# Shaping a minibinder against a molybdate-binding protein

The target is the substrate-binding protein of a molybdate ABC transporter from Gammaproteobacteria, and the binder is a helical protein of 76 residues. Every structure and binding outcome here is computed, not measured.

Target sequence: MPSPARLLYSLCLAMLCIAQTAMGHAQSATIAAASDLQFALEAVREQYRLDTGHSVQAIYGSSGNFYRQIREGAPFQMFMSADESYVRQLDEAGLTEDGGVLYAQGRIVLIAPHDSLLQPDENLQSLREALDSNLIQRFAIANPEHAPYGRRAEEALRHAGLWEALQEHLVLGENVSQAAQFATSGSTQGGIIAYSLALAPNVSRLGRYALIPQDWHEPLRQRMVLLKTASPALHEFYAYLQGTQAREIMRQFGFDLPQTP

Starting binder: QSQLEKLIKFQARQFRKKYPDLKSYDDFEKFYNSPETREQFKKFFLSNLGIELNEDDDELGRELFEYFYEEFRKLQ

In silico complex, binder last:
């Protein structure tokens, strides 16, 4: 095995290379972003770079995990939550500049790999039939304990009367992006993921999907906010996200956008 | 210091708080090599740094683990 000193040296060089690239453009900015934003926000960040020459960094994960980390003092400067209640709780704790703004309303889909026996439909009838026939071995959702998209998946499954039957078959992603990877991997029969992830080309070519009715779950009211540590760079990006180009990109990824106040 | 470096240092401190019995390199290596605790380490990285370590990334996982050990050692 290589020595610990040699492995440390190699890792330090890799981290220095990453830092040099980041230092060229993203000098002061890390966003805690809900993982349903993985492709939409990357597209916005690329357009932002083209329009301004500036870059910001995003870390993608579940909004519940980010809420906990921010409460524990993690040095994020901006939070894009999939559940507005986390933003409101941070504001009540005095950690935000203000109450933030709604930036999107999300949707969920049933998705299955092309070769799966599960054929996505809007009312989950195919999932019911597959469960009744013992054809579901593994089914992916984000962990409902801390991922908003996991909670909405649970609510939709309860509405359809399928939650209890699925319990022993669940594969839980730490966030909805990981759930999307599981749901399209071929090792599961499918899953419930974000519509925004299903619309991305690298996901949509792996499987078929169907929208789950909006009234089968609580709305995914997605809110963003600047944290009190936010730099001018994040203030600029926060404003950019509310502009016409960024909003159009978000619509292309299947988000319903709130009206401007 | 970059915001990524600040986040990594913060997460190293949180890892130390969560696993206070990891004191030596051998303790850390045993932690990473046990199937149960290796999954906890991978989960920590995904949840806190957004880095997904899979079976094909075992070398990267060891490198990040050893980076965390060195940052942890500096905090003592």
């Amino acid at each position: 095995m290589p020595s610990p000193a040699r492995l440390l040296y190699s890792l330090c060089l890799a981290m220095l290379c990453i830092a040099q690239t980041a230092m060229g453009h993203a000098q002061s900015a890390t966003i805690a972003a809900a993982s349903d934003l993985q492709f939409a926000l990357e597209a916005v960040r690329e357009q932002y770079r083209l329009d301004t020459g500036h870059s910001v960094q995003a870390i993608y994960g579940s909004s519940g995990n980010f809420y906990r980390q921010i409460r524990e003092g993690a040095p994020f400067q901006m939070f894009m939550s999939a559940d507005e209640s986390y933003v409101r709780q941070l504001d009540e704790a005095g950690l935000t500049e203000d109450g933030g703004v709604l930036y999107a309303q999300g949707r969920i889909v049933l998705i299955a790999p092309h070769d799966s026996l599960l054929q996505p439909d809007e009312n989950l009838q195919s999932l019911r039939e597959a469960l009744d026939s013992n054809l579901i071995q593994r089914f992916a959702i984000a962990n409902p304990e801390h991922a908003p998209y996991g909670r909405r998946a649970e609510e939709a499954l309860r509405h359809a009367g399928l939650w209890e039957a699925l319990q022993e078959h669940l594969v839980l992603g730490e966030n909805v992006s990981q759930a999307a990877q599981f749901a399209t991997s071929g090792s599961t029969q499918g899953g419930i993921i974000a519509y925004s992830l299903a619309l991305a080309p690298n996901v949509s070519r792996l499987g078929r999907y169907a929208l789950i009715p909006q009234d089968w779950h609580e709305p995914l009211r997605q809110r963003m906010v600047l944290l009190k540590t936010a730099s001018p760079a994040l203030h600029e990006f926060y404003a950019y996200l509310q502009g016409t180009q960024a909003r159009e990109i978000m619509r292309q990824f299947g988000f319903d956008l709130p009206q401007t106040p | 210091q970059s915001q990524l470096e600040k986040l990594i240092k913060f997460q190293a401190r949180q890892f130390r708080k969560k696993y206070p019995d990891l004191k030596s390199y051998d303790d850390f290596e045993k932690f990473y090599n046990s199937p149960e605790t290796r999954e906890q380490f991978k989960k920590f990285f995904l949840s806190n740094l957004g880095i997904e370590l899979n079976e094909d990334d075992d070398e990267l996982g060891r490198e990040l683990f050893e980076y965390f050990y060195e940052e942890f050692r500096k905090l003592q």

In the binder's first helix, Q3 rests on target S28, A29 and Q77, L7 on I59 and F76, and F10 on E72 through P75, while Q11 hydrogen-bonds to Q69. In its third helix, K43, L46 and S47 gather around target E174. Binder E52, in a loop, hydrogen-bonds to target Q181.

Each mutant is compared with the parent sequence, the best design up to that point.

## Q3R

Binder Q3 lies against target S28, A29 and Q77. What consequence does Q3R have for predicted binding?

It becomes weaker, and the mutant has no reliable placement. Arginine may be too long for this spot.

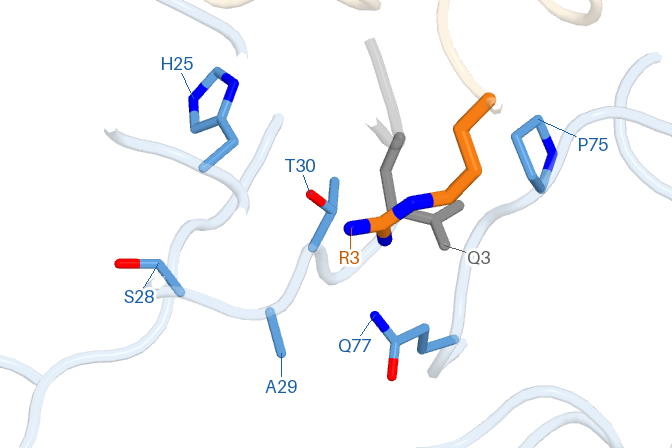
Q3R near target S28, A29 and Q77, with the old side chain gray, the new one orange and target residues blue. The close-ups each come from a single predicted structure, whose polar contacts are dashed; some don't hold up in repeat predictions, and the text doesn't count them.

## E66Q

Binder E66, in the fourth helix, only grazes target P4 and L8. Does predicted binding get worse or better with E66Q?

Worse, most likely, and the docking becomes uncertain. The replacement removes a negative charge, but such faint contacts do not explain the loss.

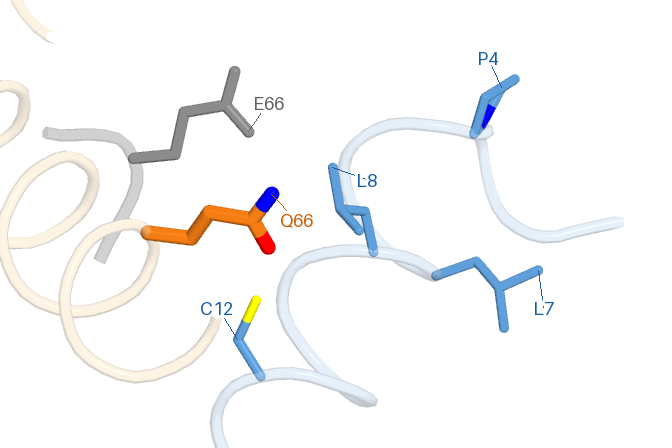
E66Q near target P4, L7 and L8.

## F10W and S47K

Binder F10 covers target E72 through P75, while S47 hydrogen-bonds to E174 and, through its backbone, to Q69. How is binding affected by F10W with S47K?

Negatively, in the prediction, with no dependable arrangement. Both side chains grow, and either could be responsible.

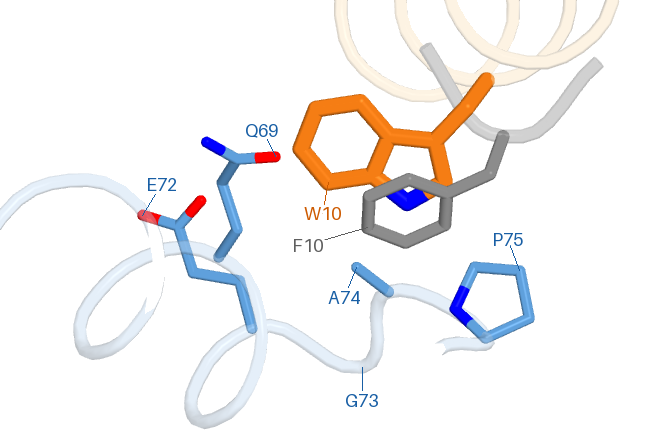
F10W, overlaid on the earlier design's pose, with target Q69 and E72 through P75.

## Q3M

Methionine offers a greasy chain where binder Q3 meets target S28, A29 and Q77. Does Q3M compromise binding?

Yes, predicted binding is compromised, and the binder's position is unclear. Together with arginine, this suggests that the site prefers a compact, neutral, polar group.

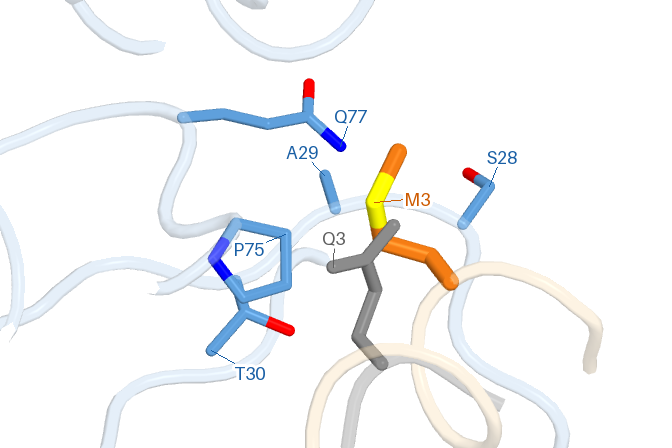
Q3M near target S28, A29 and Q77.

## F10Y

Tyrosine adds a hydroxyl to the binder ring lying on target E72 through P75. Could you tell me whether F10Y improves affinity?

No, predicted affinity drops, and no convincing complex emerges. Perhaps the hydroxyl, at the ring's tip, finds no partner to replace the water it sheds.

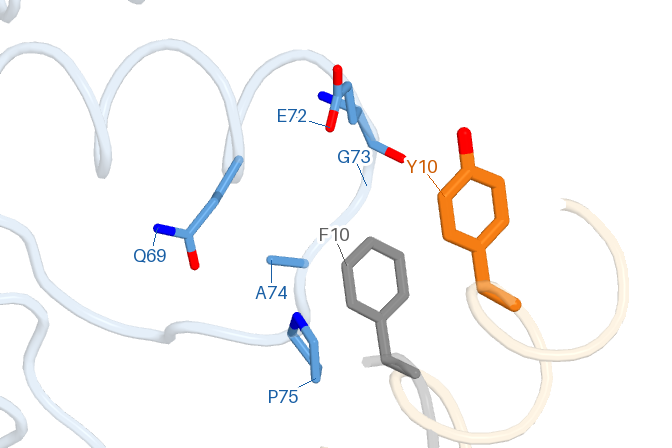
F10Y, overlaid on the earlier design's pose, with target E72 through P75.

## L7Q and Q14M

Binder L7 sits on target I59 and F76, and Q14 brushes E72. What do L7Q and Q14M together do to binding?

Modelled binding weakens, leaving the placement in doubt. A polar amide plausibly suits that hydrophobic patch poorly, though Q14M may contribute.

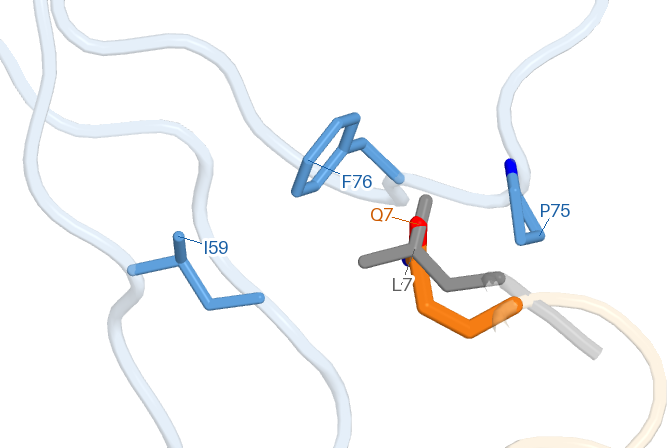
L7Q near target I59, P75 and F76.

## I8L

Binder I8, in the first helix, has no lasting contact with the target. Is binding expected to get worse or better with I8L?

Better, most likely, and this mutant becomes the parent sequence. L8 has no lasting contact either, but the binder shifts: N48 gains a hydrogen bond to target R68, and L7 leaves target I59. The benefit seems indirect, perhaps because leucine favors a helix more than isoleucine does.

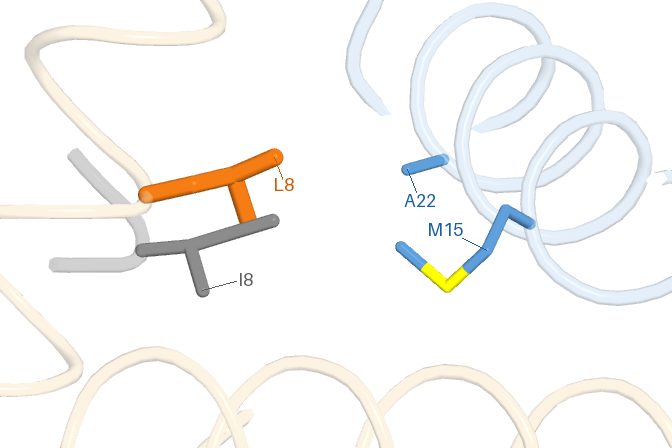
I8L with target M15 and A22.

## F10E

Glutamate puts a charge in place of the binder ring covering target E72 through P75. How does F10E affect predicted binding?

Very negatively, with no credible docking. It probably sacrifices the ring's broad packing while bringing a like charge toward target E72.

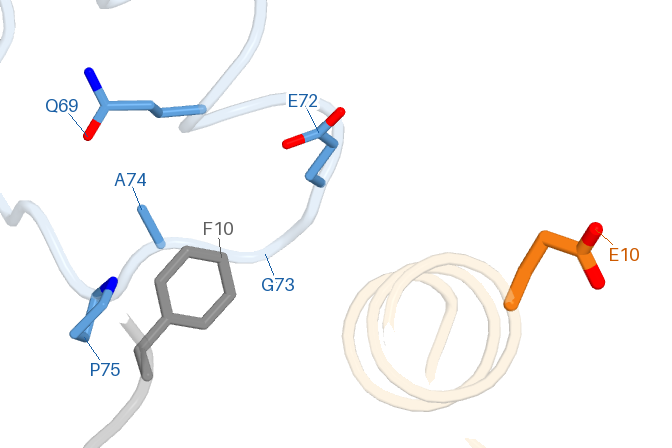
F10E, overlaid on the earlier design's pose, with target E72 through P75.

## L7I

Binder L7 now rests on target P75 and F76. Tell me if L7I compromises binding.

No, predicted binding is about the same, and the parent sequence stays. I7 also reaches target T30 and I59, and in the shifted complex binder Q3 meets Q77 and hydrogen-bonds to the backbone of P75. Extra contacts need not bring a gain.

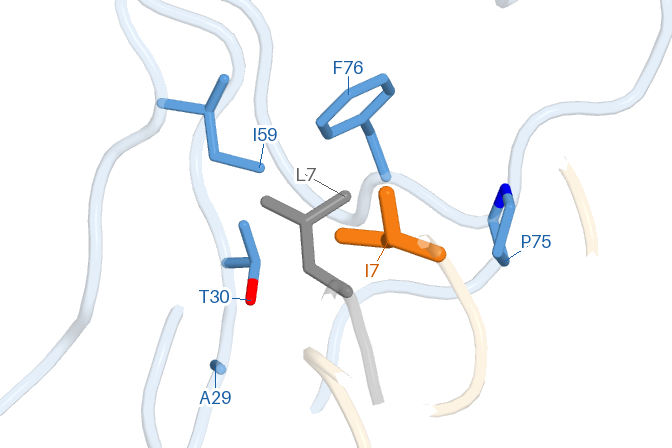
L7I among target T30, I59, P75 and F76.

## L7F

Phenylalanine brings a ring to where binder L7 touches target P75 and F76. Does L7F improve affinity?

No, predicted affinity drops sharply, and the fit cannot be trusted. Since leucine and isoleucine both work, the space seems too tight for a rigid ring.

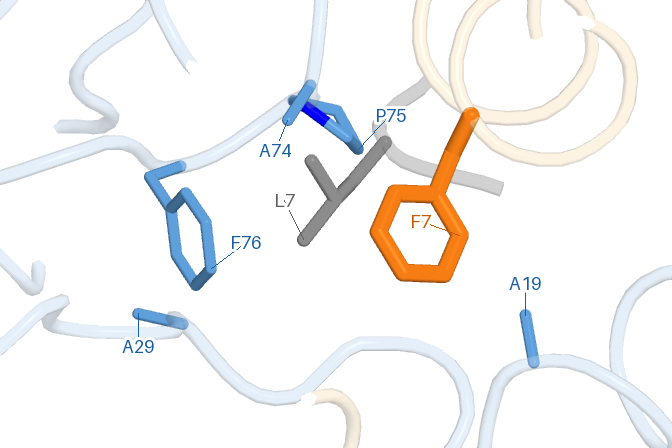
L7F near target A74, P75 and F76.

## N48D, G50N and E63K

Binder N48 hydrogen-bonds to target R68 and leans on Q69. G50 skims target I59 and Y60, and E63 skims C17 and I18. What consequence do N48D, G50N and E63K have?

Predicted binding becomes much weaker, with no settled position. Aspartate might have paired with target R68, so the contacts offer no simple explanation. Losing a flexible loop glycine or reversing a charge could also matter.

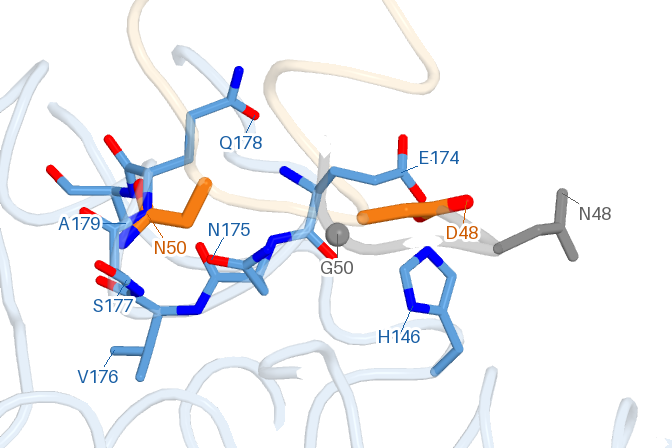
N48D and G50N, overlaid on the earlier design's pose, with target H146 and E174 through A179.

## F10W and K42Y

Binder F10 lies along target E72 through P75, while K42, in the third helix, has no persistent contact. Does binding get worse or better with F10W and K42Y?

Better, the prediction says, and both are carried forward. W10 keeps the old packing, reaches target Q69 and hydrogen-bonds to the backbone of G73. Y42 makes no steady contact, and as the binder shifts, its K43 loses the packing and salt bridge with target E174.

Tryptophan's ring NH offers a donor that phenylalanine lacks, a plausible advantage. Yet F10W lost alongside S47K in an earlier background, so context seems to matter, and K42Y may share the credit.

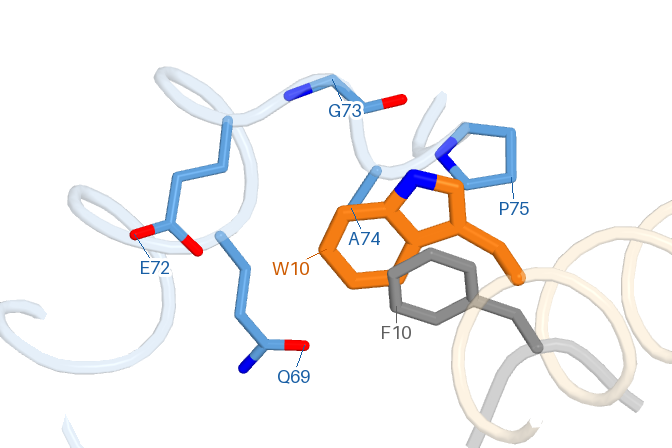
F10W against target Q69 and E72 through P75.

## K6E, L7I and Y67F

Binder K6 grazes target P75, L7 rests on P75 and F76, and Y67, in the fourth helix, has no regular partner. How is binding affected by K6E, L7I and Y67F?

Positively, as modelled, making this the parent sequence. I7 adds target T30, E6 still only grazes P75, and F67 has no regular partner either. The binder moves, and its S47 backbone hydrogen-bonds to target N65. L7I alone was neutral earlier, so the gain may depend on its companions or the changed background.

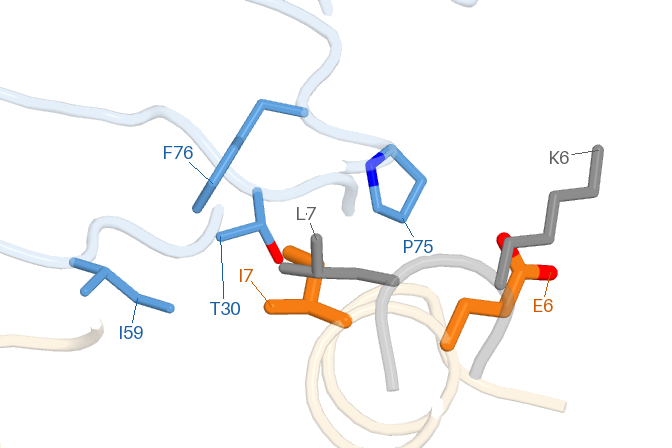
L7I and K6E near target T30, I59, P75 and F76.

## Q3F, E6D and L8K

Binder Q3 touches target A29 and hydrogen-bonds to Q77, while E6 and L8 lightly brush target P75 and L16, respectively. Do Q3F, E6D and L8K compromise binding?

Yes, severely in the prediction, which finds no secure placement. Phenylalanine cannot make glutamine's hydrogen bond, aspartate is poor in helices, and lysine undoes a helpful leucine. Any of these could contribute.

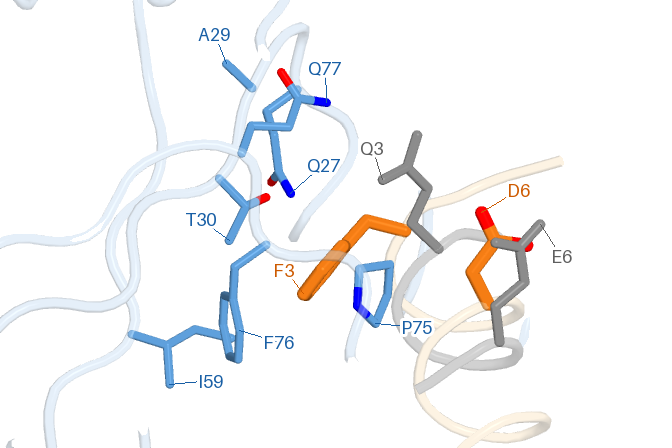
Q3F and E6D near target A29, P75 and Q77.

## E6Q and L46I

Binder E6 sits at the edge of target P75, and L46 presses on E174. Would you say E6Q with L46I improves affinity?

No, predicted affinity drops. Q6 remains marginal and I46 adds target Q178, but the binder shifts and W10 loses its hydrogen bond to target G73. That distant loss may explain the result, though neither replacement can be singled out.

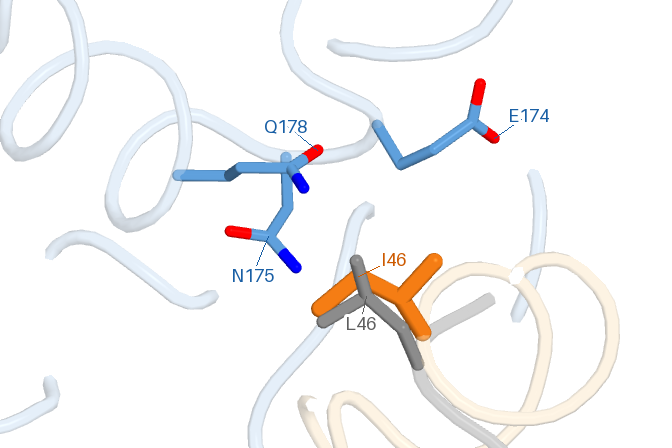
L46I near target E174, N175 and Q178.

## S47K

Binder S47 touches and hydrogen-bonds to target E174, and its backbone bonds to N65. What does S47K do to predicted binding?

Essentially nothing, so the parent sequence stays. K47 keeps the backbone bond and forms a salt bridge with E174, but approaches the positive target R68. Attraction and repulsion may cancel. With a shift, binder Q3 also bonds to the backbone of target T30.

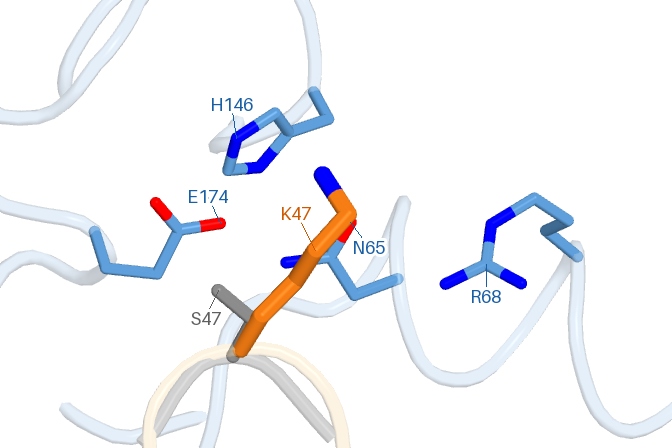
S47K with target N65, R68 and E174.

## Q3N, K30S and S47K

Binder Q3 contacts target A29 and Q77, S47 bonds to N65 and E174, and K30, in the second helix, has no stable contact. Is binding worse or better with Q3N, K30S and S47K?

Most likely neither, by prediction, and none is kept. In the shifted complex, N3 trades the hydrogen bond to target Q77 for bonds to the backbone of S28, T30 and P75, suggesting that a shorter amide is tolerated. K47 again pairs with target E174 close to R68, and S30 makes no stable contact.

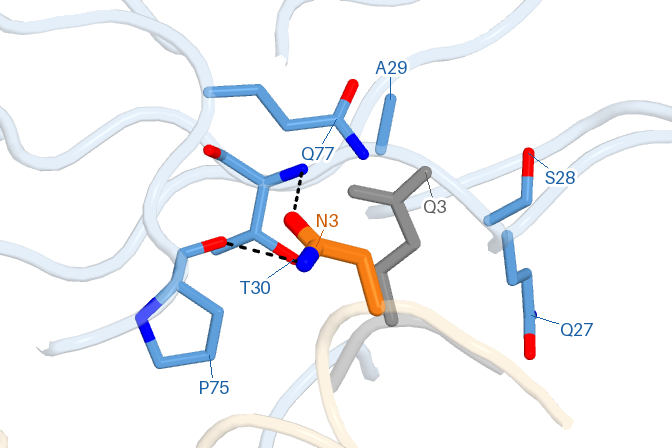
Q3N near target S28, T30, P75 and Q77.

## What this target wants

The best design carries K6E, L7I, I8L, F10W, K42Y and Y67F. It is predicted to bind far better than the start, with a confidently modelled interface.

Final binder: QSQLEEILKWQARQFRKKYPDLKSYDDFEKFYNSPETREQFYKFFLSNLGIELNEDDDELGRELFEFFYEEFRKLQ

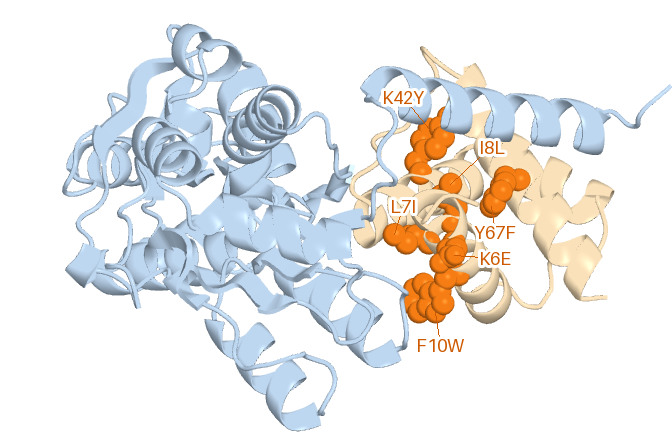
The final complex, with the target pale blue, the binder pale orange and side chains that differ from the start as orange spheres.

On the first helix, the predictions favor a neutral amide at binder position 3 beside target A29 and Q77, and a branched aliphatic residue at 7 against T30, P75 and F76. Leucine is preferred at 8, apparently indirectly. In this background, tryptophan at 10 covers target E72 through P75 and bonds to the backbone of G73, while binder Q11 bonds to Q69.

Around the third helix, the favored design keeps binder K43, L46 and S47 at target E174, with the K43 salt bridge present again in the final model. Binder N48 bonds to target R68 and Q69, L49 rests on I59, and E52 bonds to Q181, though none of these is tested alone.

The predictions disfavor arginine or methionine at binder position 3, phenylalanine and possibly glutamine at 7, tyrosine or glutamate at 10, and glutamine at 66. Lysine at 47 brings no predicted gain, perhaps because target R68 offsets its salt bridge.